User: The target is ribonuclease P protein component from Flavobacteriaceae: MTQDFPKPEKLKSRKLIGQLFAEGKSISRFPLRLVYMPVVLPPGIRFQVGVSASKRNFRKAVSRNRIKRLLREAYRLNKHILEEGHKGGYAFMLLYQHREMPDFEQVNRKMQQLLHLFLEKEAAAAGVKNTTDDV

The starting nanobody, numbered sequentially along its chain, is: QVQLVESGGGLVQAGGSLRLSCGASGTDDFIPFMGWYRQASGKQRELVASILDDGLTNYADSVKGRFTISRDNAKNTVYLQMNSLKPEDTAVYYCKARVLGRDDSDYYWGQGTQVTVSS

The two are predicted to dock like this:
Amino acid sequence: MTQDFPKPEKLKSRKLIGQLFAEGKSISRFPLRLVYMPVVLPPGIRFQVGVSASKRNFRKAVSRNRIKRLLREAYRLNKHILEEGHKGGYAFMLLYQHREMPDFEQVNRKMQQLLHLFLEKEAAAAGVKNTTDDV
Amino acid sequence: QVQLVESGGGLVQAGGSLRLSCGASGTDDFIPFMGWYRQASGKQRELVASILDDGLTNYADSVKGRFTISRDNAKNTVYLQMNSLKPEDTAVYYCKARVLGRDDSDYYWGQGTQVTVSS
Repeated sequence: MTQDFPKPEKLKSRKLIGQLFAEGKSISRFPLRLVYMPVVLPPGIRFQVGVSASKRNFRKAVSRNRIKRLLREAYRLNKHILEEGHKGGYAFMLLYQHREMPDFEQVNRKMQQLLHLFLEKEAAAAGVKNTTDDV
Repeated sequence: QVQLVESGGGLVQAGGSLRLSCGASGTDDFIPFMGWYRQASGKQRELVASILDDGLTNYADSVKGRFTISRDNAKNTVYLQMNSLKPEDTAVYYCKARVLGRDDSDYYWGQGTQVTVSS
């Protein structure tokens, strides 16, 4: 089980972030949301992940940076959930969408639920697609 | 209920200018993406310009240097300043927004505004 979050797994491309928000799928476990899309990534990298905190809900940069740290920490500790699932590459944007400052336990628990939901949704989509290909 | 309302279209001579506006109403949710698309008669709808909530812009090559996109996040409004208009810019211009609400998100389109550039 790995708990690192190295540079190659961080989503930095401004172009890819734009495409992700324009066209990506979205799932949620309030107060967390995941926006995601399939992408081609370098060999050995399955996910590129970014984090976002609402400027609308948190005007001070210090508050937004704290939320981003909580999101990154929770992702880092729970990314092993993704090892059991899908083989494809994805871009992820993780968002916090509540007006109240969270604690880590809440973020961590919701991150686990959100990542399991992602696997469930993508497994169902692959199953439905495979079933309909016989037509 | 989210609605996008475009305004500012019309008839203009080549070399002229128009300013399109599009306001998103019916939501207090995060709008990470707003953009302008256009569809000329018999053509597919194409991206003209887009802007993220943090100000990152993207332009089609055909409009770079002539068109400027901007947004006012407090008003949930996106603008397209179109200068040095050409007959080739004649199209229906559509506003698009991505809204990330408490339910799973969706894309919204305006009804479109006609821009006609005469020679």

Advisor: Every structure and binding effect described here is a computational prediction, not a measurement.

User: What does L52F+L100T do?

Advisor: It is expected to reduce affinity sharply. In the reference, L52 in CDR2 grazes target I17 and G18, and L100 in CDR3 rests against target R33. The candidate has no reliable binding pose, so neither swap can be singled out.

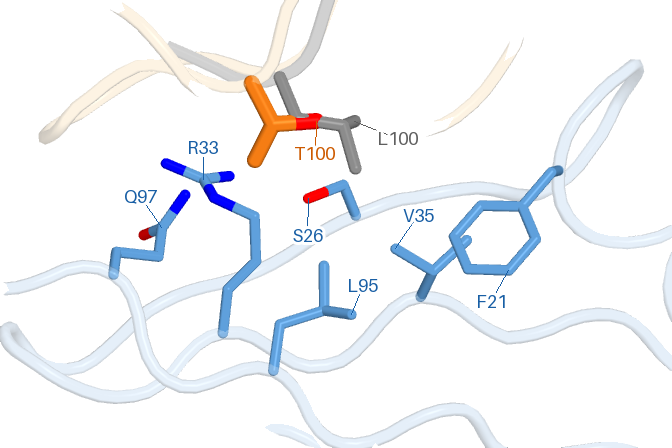
L100T near target F21, R33 and V35, with the old side chain gray, the new one orange and target residues blue. Throughout, dashed lines are the polar contacts of just the one model drawn; some don't hold up in repeat predictions, and the text doesn't count them.

User: What about R98E in CDR3?

Advisor: Predicted binding is far weaker. R98 hydrogen-bonds to the backbone of target F21 and G24, while E98 yields no dependable pose. Arginine can donate hydrogen bonds to backbone carbonyls and glutamate cannot, which probably explains the loss.

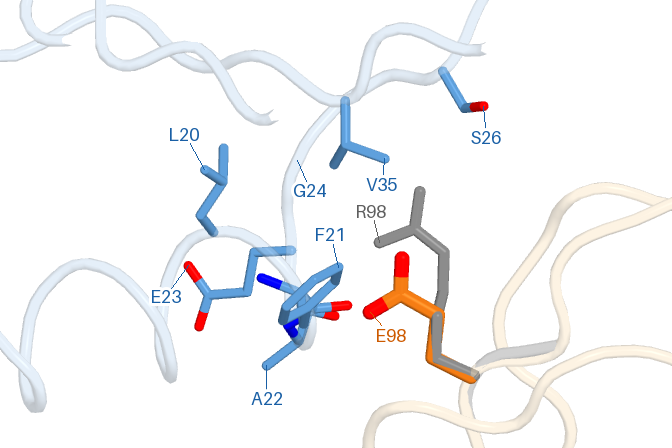
R98E, laid onto the earlier design's pose, near target L20, F21 and G24.

User: And P32I+S105N?

Advisor: The pair is predicted to be tolerated, with no real change. In CDR1, I32 lies against target F21 as proline does. In CDR3, N105 gives up serine's faint contact with target S26 and R33. Binder Y37 and K96 gain polar bonds to target E23, perhaps offsetting contacts lost by binder F30 and L100.

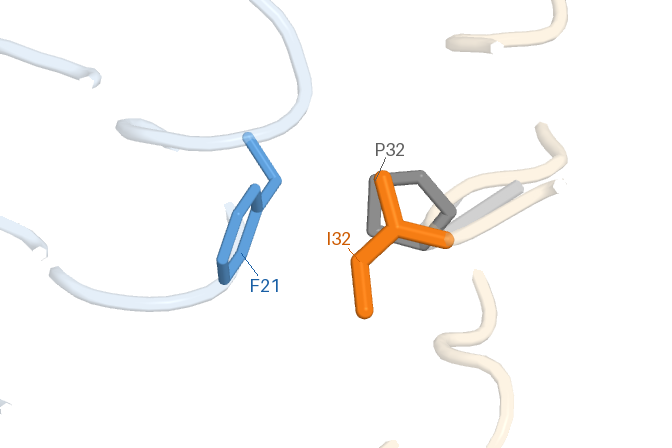
P32I beside target F21.

User: How does F33D fare?

Advisor: It is predicted to be severely damaging. F33 in CDR1 covers target F21 and A22, whereas D33 reaches only F21, and binder Y107 stops leaning on target E23. A small, charged side chain seems a poor match for this nonpolar patch.

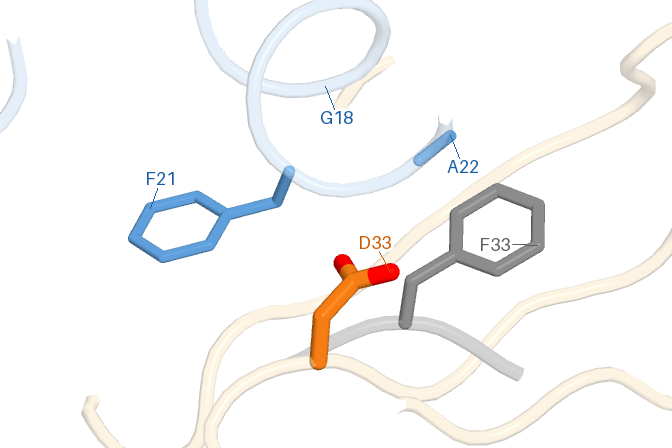
F33D near target G18, F21 and A22.

User: What happens with P32L+S105Q?

Advisor: Predicted binding is weaker. L32 touches target L95 as well as F21, but Q105 makes no lasting contact. Despite some new hydrogen bonds, L100 loses target R33 and Y107 no longer rests on target E23. A shifted CDR3 may be the cost, though either swap could cause it.

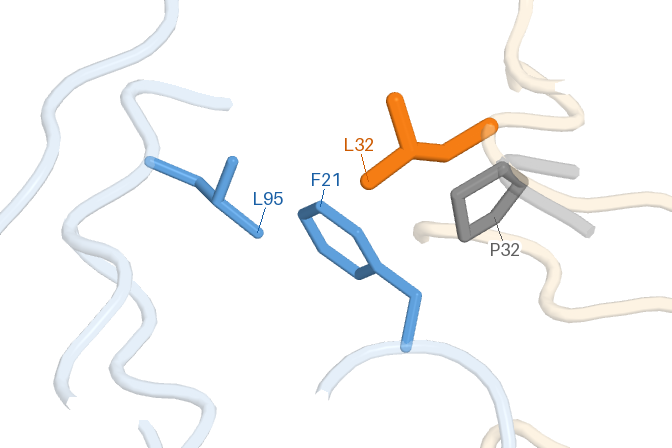
P32L near target F21 and L95.

User: And L52F+G101V?

Advisor: Affinity is expected to fall steeply. The light contact of L52 and the backbone hydrogen bond from G101 in CDR3 to target R33 give way to an uncertain pose. Phenylalanine may crowd the interface, or valine may strain the loop. Both candidates with L52F do poorly, but neither tests it alone.

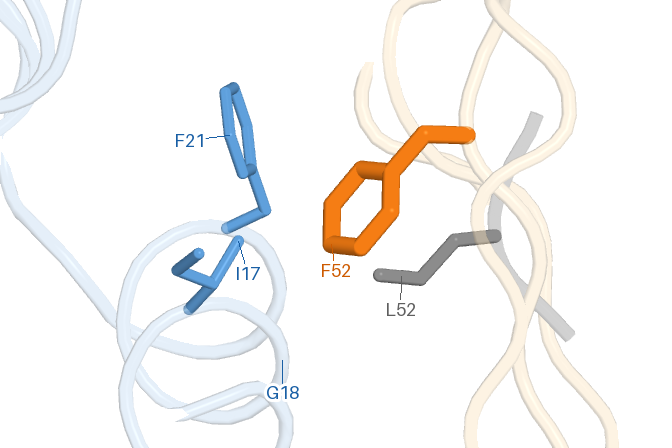
L52F near target I17, G18 and F21.

User: What does K96G do in CDR3?

Advisor: This swap is predicted to be damaging. K96 only brushes target A22, yet with glycine there, Y107 loses its contact with target E23 and its bond to the G24 backbone. Lysine may help position the loop, and a new contact between L52 and target I17 does not compensate.

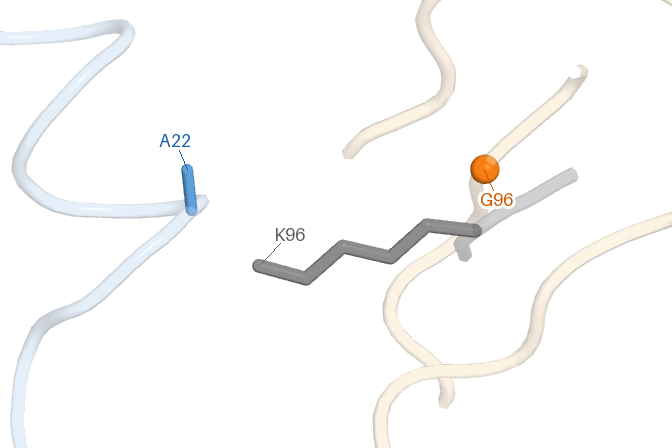
K96G near target A22.

User: How about D54H+D103W?

Advisor: Predicted affinity is essentially unchanged. Position 54 in CDR2 stays out of contact. In CDR3, D103 skims target R33, while W103 settles against the target's F30, and the binder's D104 backbone bonds to R33. Y107 loses much of its hold on target A22 and E23, so gains and losses may cancel.

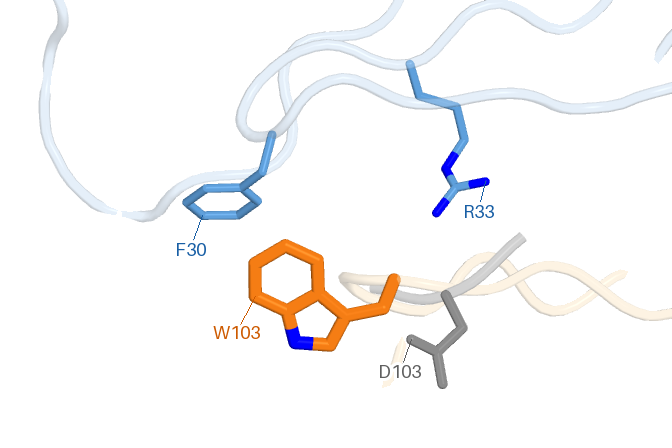
D103W near target F30 and R33.

User: And F33W+D54S?

Advisor: These swaps are predicted to be tolerated, without a gain. W33 keeps phenylalanine's contacts with target F21 and A22 and hydrogen-bonds to the G18 backbone, suggesting room for a larger aromatic ring. S54 gains a backbone bond to target K55, and D104 one to R33, but Y107 loses its bond to target E23.

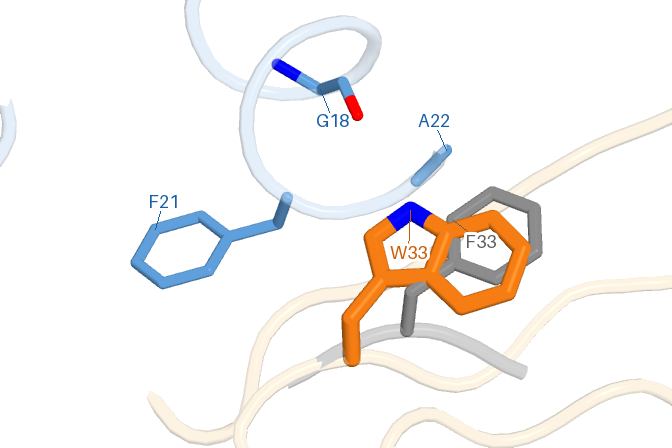
F33W near target G18, F21 and A22.

User: What about D54Q alone?

Advisor: It is expected to enhance affinity, and this candidate becomes the reference. Neither aspartate nor glutamine touches the target consistently. The D104 backbone bonds to target R33, while binder F30 leaves target L95. Both changes also occur in neutral candidates, so the contacts do not explain the gain.

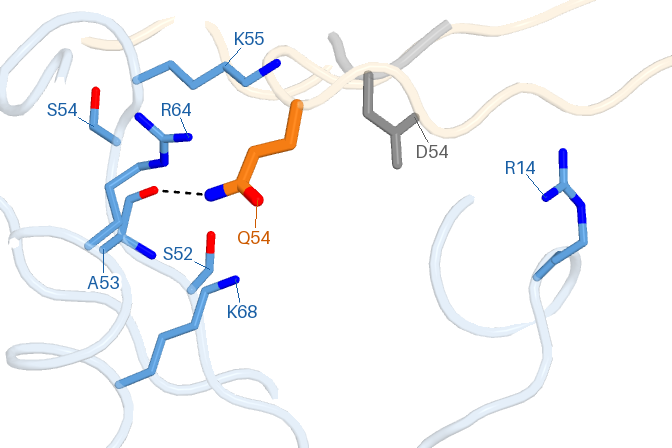
D54Q with target R14, K55, R64 and K68.

User: What does L52N+S105R do?

Advisor: Predicted binding is much weaker. In the new reference, L52 lies against target F21 and S105 grazes target S26 and R33, but the candidate has no convincing pose. Asparagine may suit the nonpolar contact poorly, or arginine may be repelled by R33.

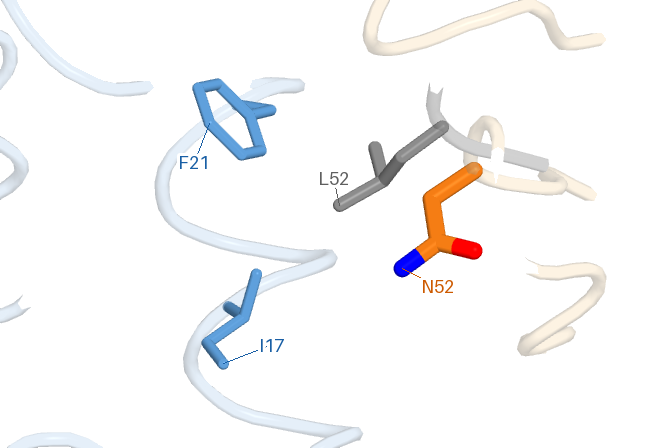
L52N near target I17 and F21.

User: And Q54N+L56M?

Advisor: The pair is predicted to be advantageous and is carried into the reference. N54, like glutamine, has no persistent contact, and M56 in CDR2 touches target R14 and I17 just as leucine does. Flexible methionine might fit more snugly, but the unchanged contacts cannot show which swap helps.

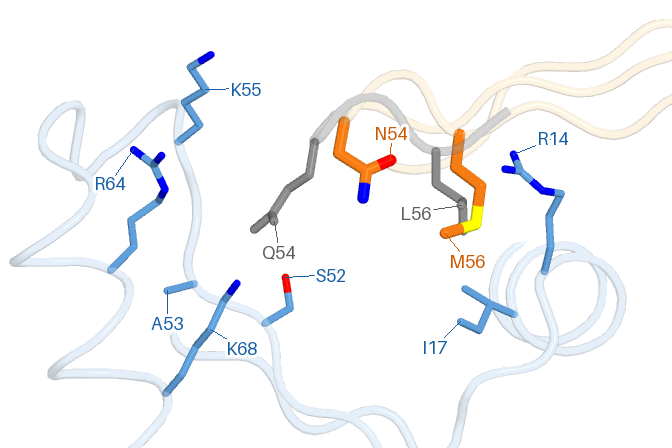
Q54N+L56M with target R14, I17 and K55.

User: How does Y107W fare in CDR3?

Advisor: It is expected to reduce affinity greatly. Y107 only just reaches target A22 in this reference, and W107 makes fuller contact with it. However, binder R102 and D104 lose their backbone bonds to target R33, so the larger ring may displace the loop.

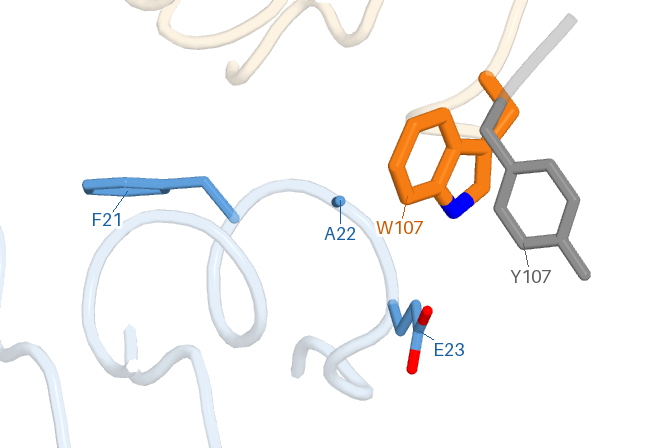
Y107W near target F21, A22 and E23.

User: What about N58R+Y107K?

Advisor: Predicted binding is far weaker. N58 in CDR2 touches target R14 and bonds to its backbone, whereas R58 lies against target G18 and Q19. K107 bonds to the backbone of target E23 and G24, but R102 and D104 again release R33. New contacts from binder F30 and N76 apparently cannot make up for this, and either swap may be responsible.

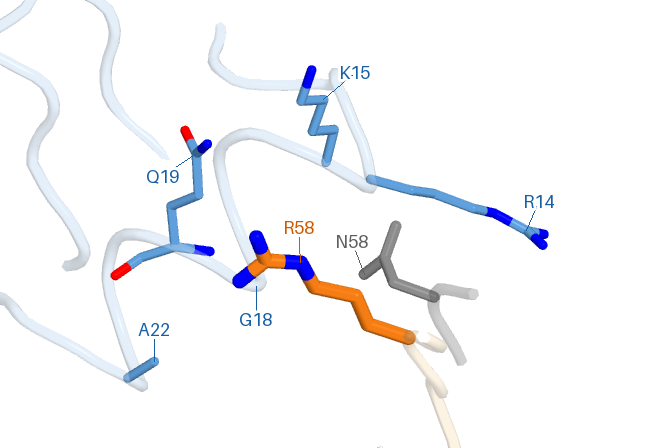
N58R near target R14, G18 and Q19.

User: And S105T?

Advisor: The swap is predicted to be damaging. Threonine loses serine's light contact with target S26 and R33. R102 also leaves the target's F30, and both R102 and D104 lose their bonds to R33. Branching so close to the backbone may alter the loop's shape.

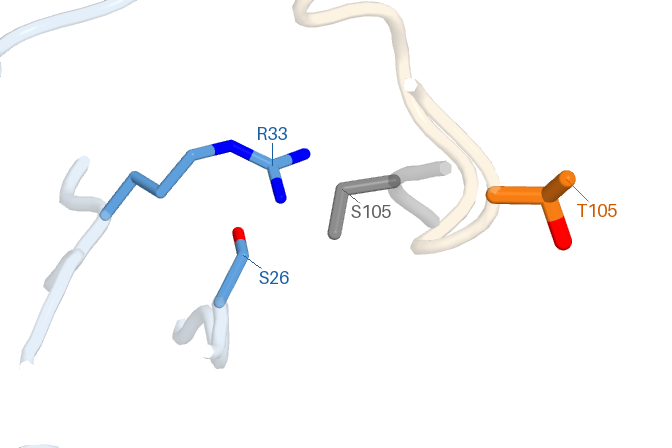
S105T near target S26 and R33.

User: What does L100F+D106Y do?

Advisor: Predicted binding is stronger, making this candidate the reference. Where L100 touches only target R33, F100 spans F21, R33 and V35. R98 gains a bond to the target's L20 backbone, and D103 one to target S28. Position 106 in CDR3 stays out of contact. The broader ring plausibly fills this site better, though the swaps are not tested separately.

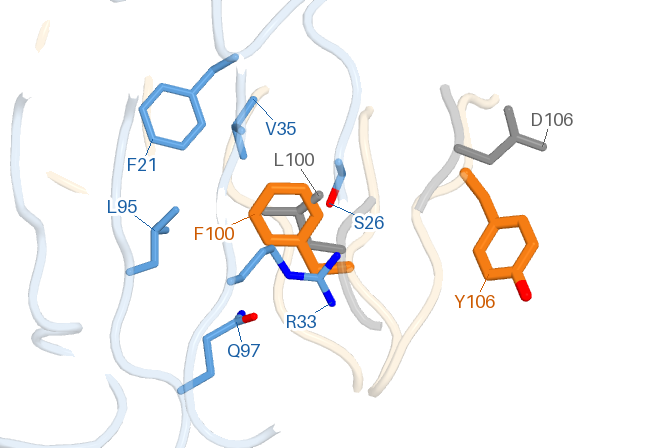
L100F+D106Y with target F21, R33 and V35.

User: Which design comes out best overall?

Advisor: That candidate does, carrying D54N+L56M+L100F+D106Y relative to the start. Its predicted binding is far stronger than the starting nanobody's, and its interface is modelled with confidence.

Its sequence is: QVQLVESGGGLVQAGGSLRLSCGASGTDDFIPFMGWYRQASGKQRELVASILDNGMTNYADSVKGRFTISRDNAKNTVYLQMNSLKPEDTAVYYCKARVFGRDDSYYYWGQGTQVTVSS

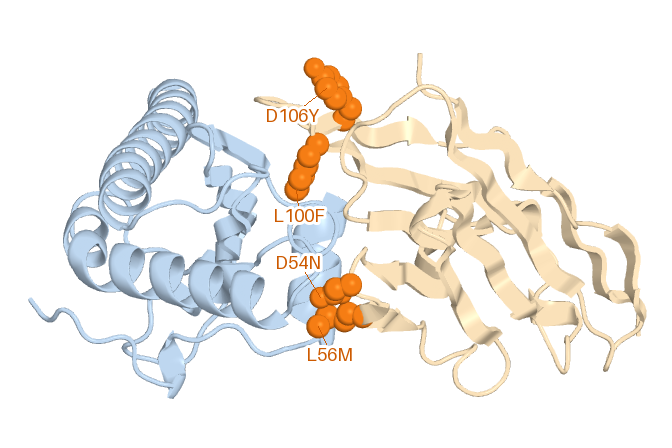
The whole final complex, with the target pale blue, the binder pale orange and side chains that differ from the start as orange spheres.

User: What does this target want from a binder?

Advisor: The predictions favor nonpolar cover around target F21, supplied by binder P32, F33, L52 and F100. An aromatic ring suits position 33, and the ring at 100 also reaches target V35 and R33. In CDR2, the best design sets M56 against target R14 and I17, bonds T57 and N58 to R14, and has a neutral amide at 54.

They also favor hydrogen bonds to the target backbone from L20 to G24, made by K96, R98 and Y107, with arginine at 98 appearing especially important. CDR3 seems to need a shape that lets the backbone of G101, R102 and D104 hold target R33.

The swaps to avoid are acidic residues at 33 or 98, glycine at 96, threonine at 105 and tryptophan at 107. Changes at 52, 58 and 101 deserve caution, although their poor predictions all come from paired swaps.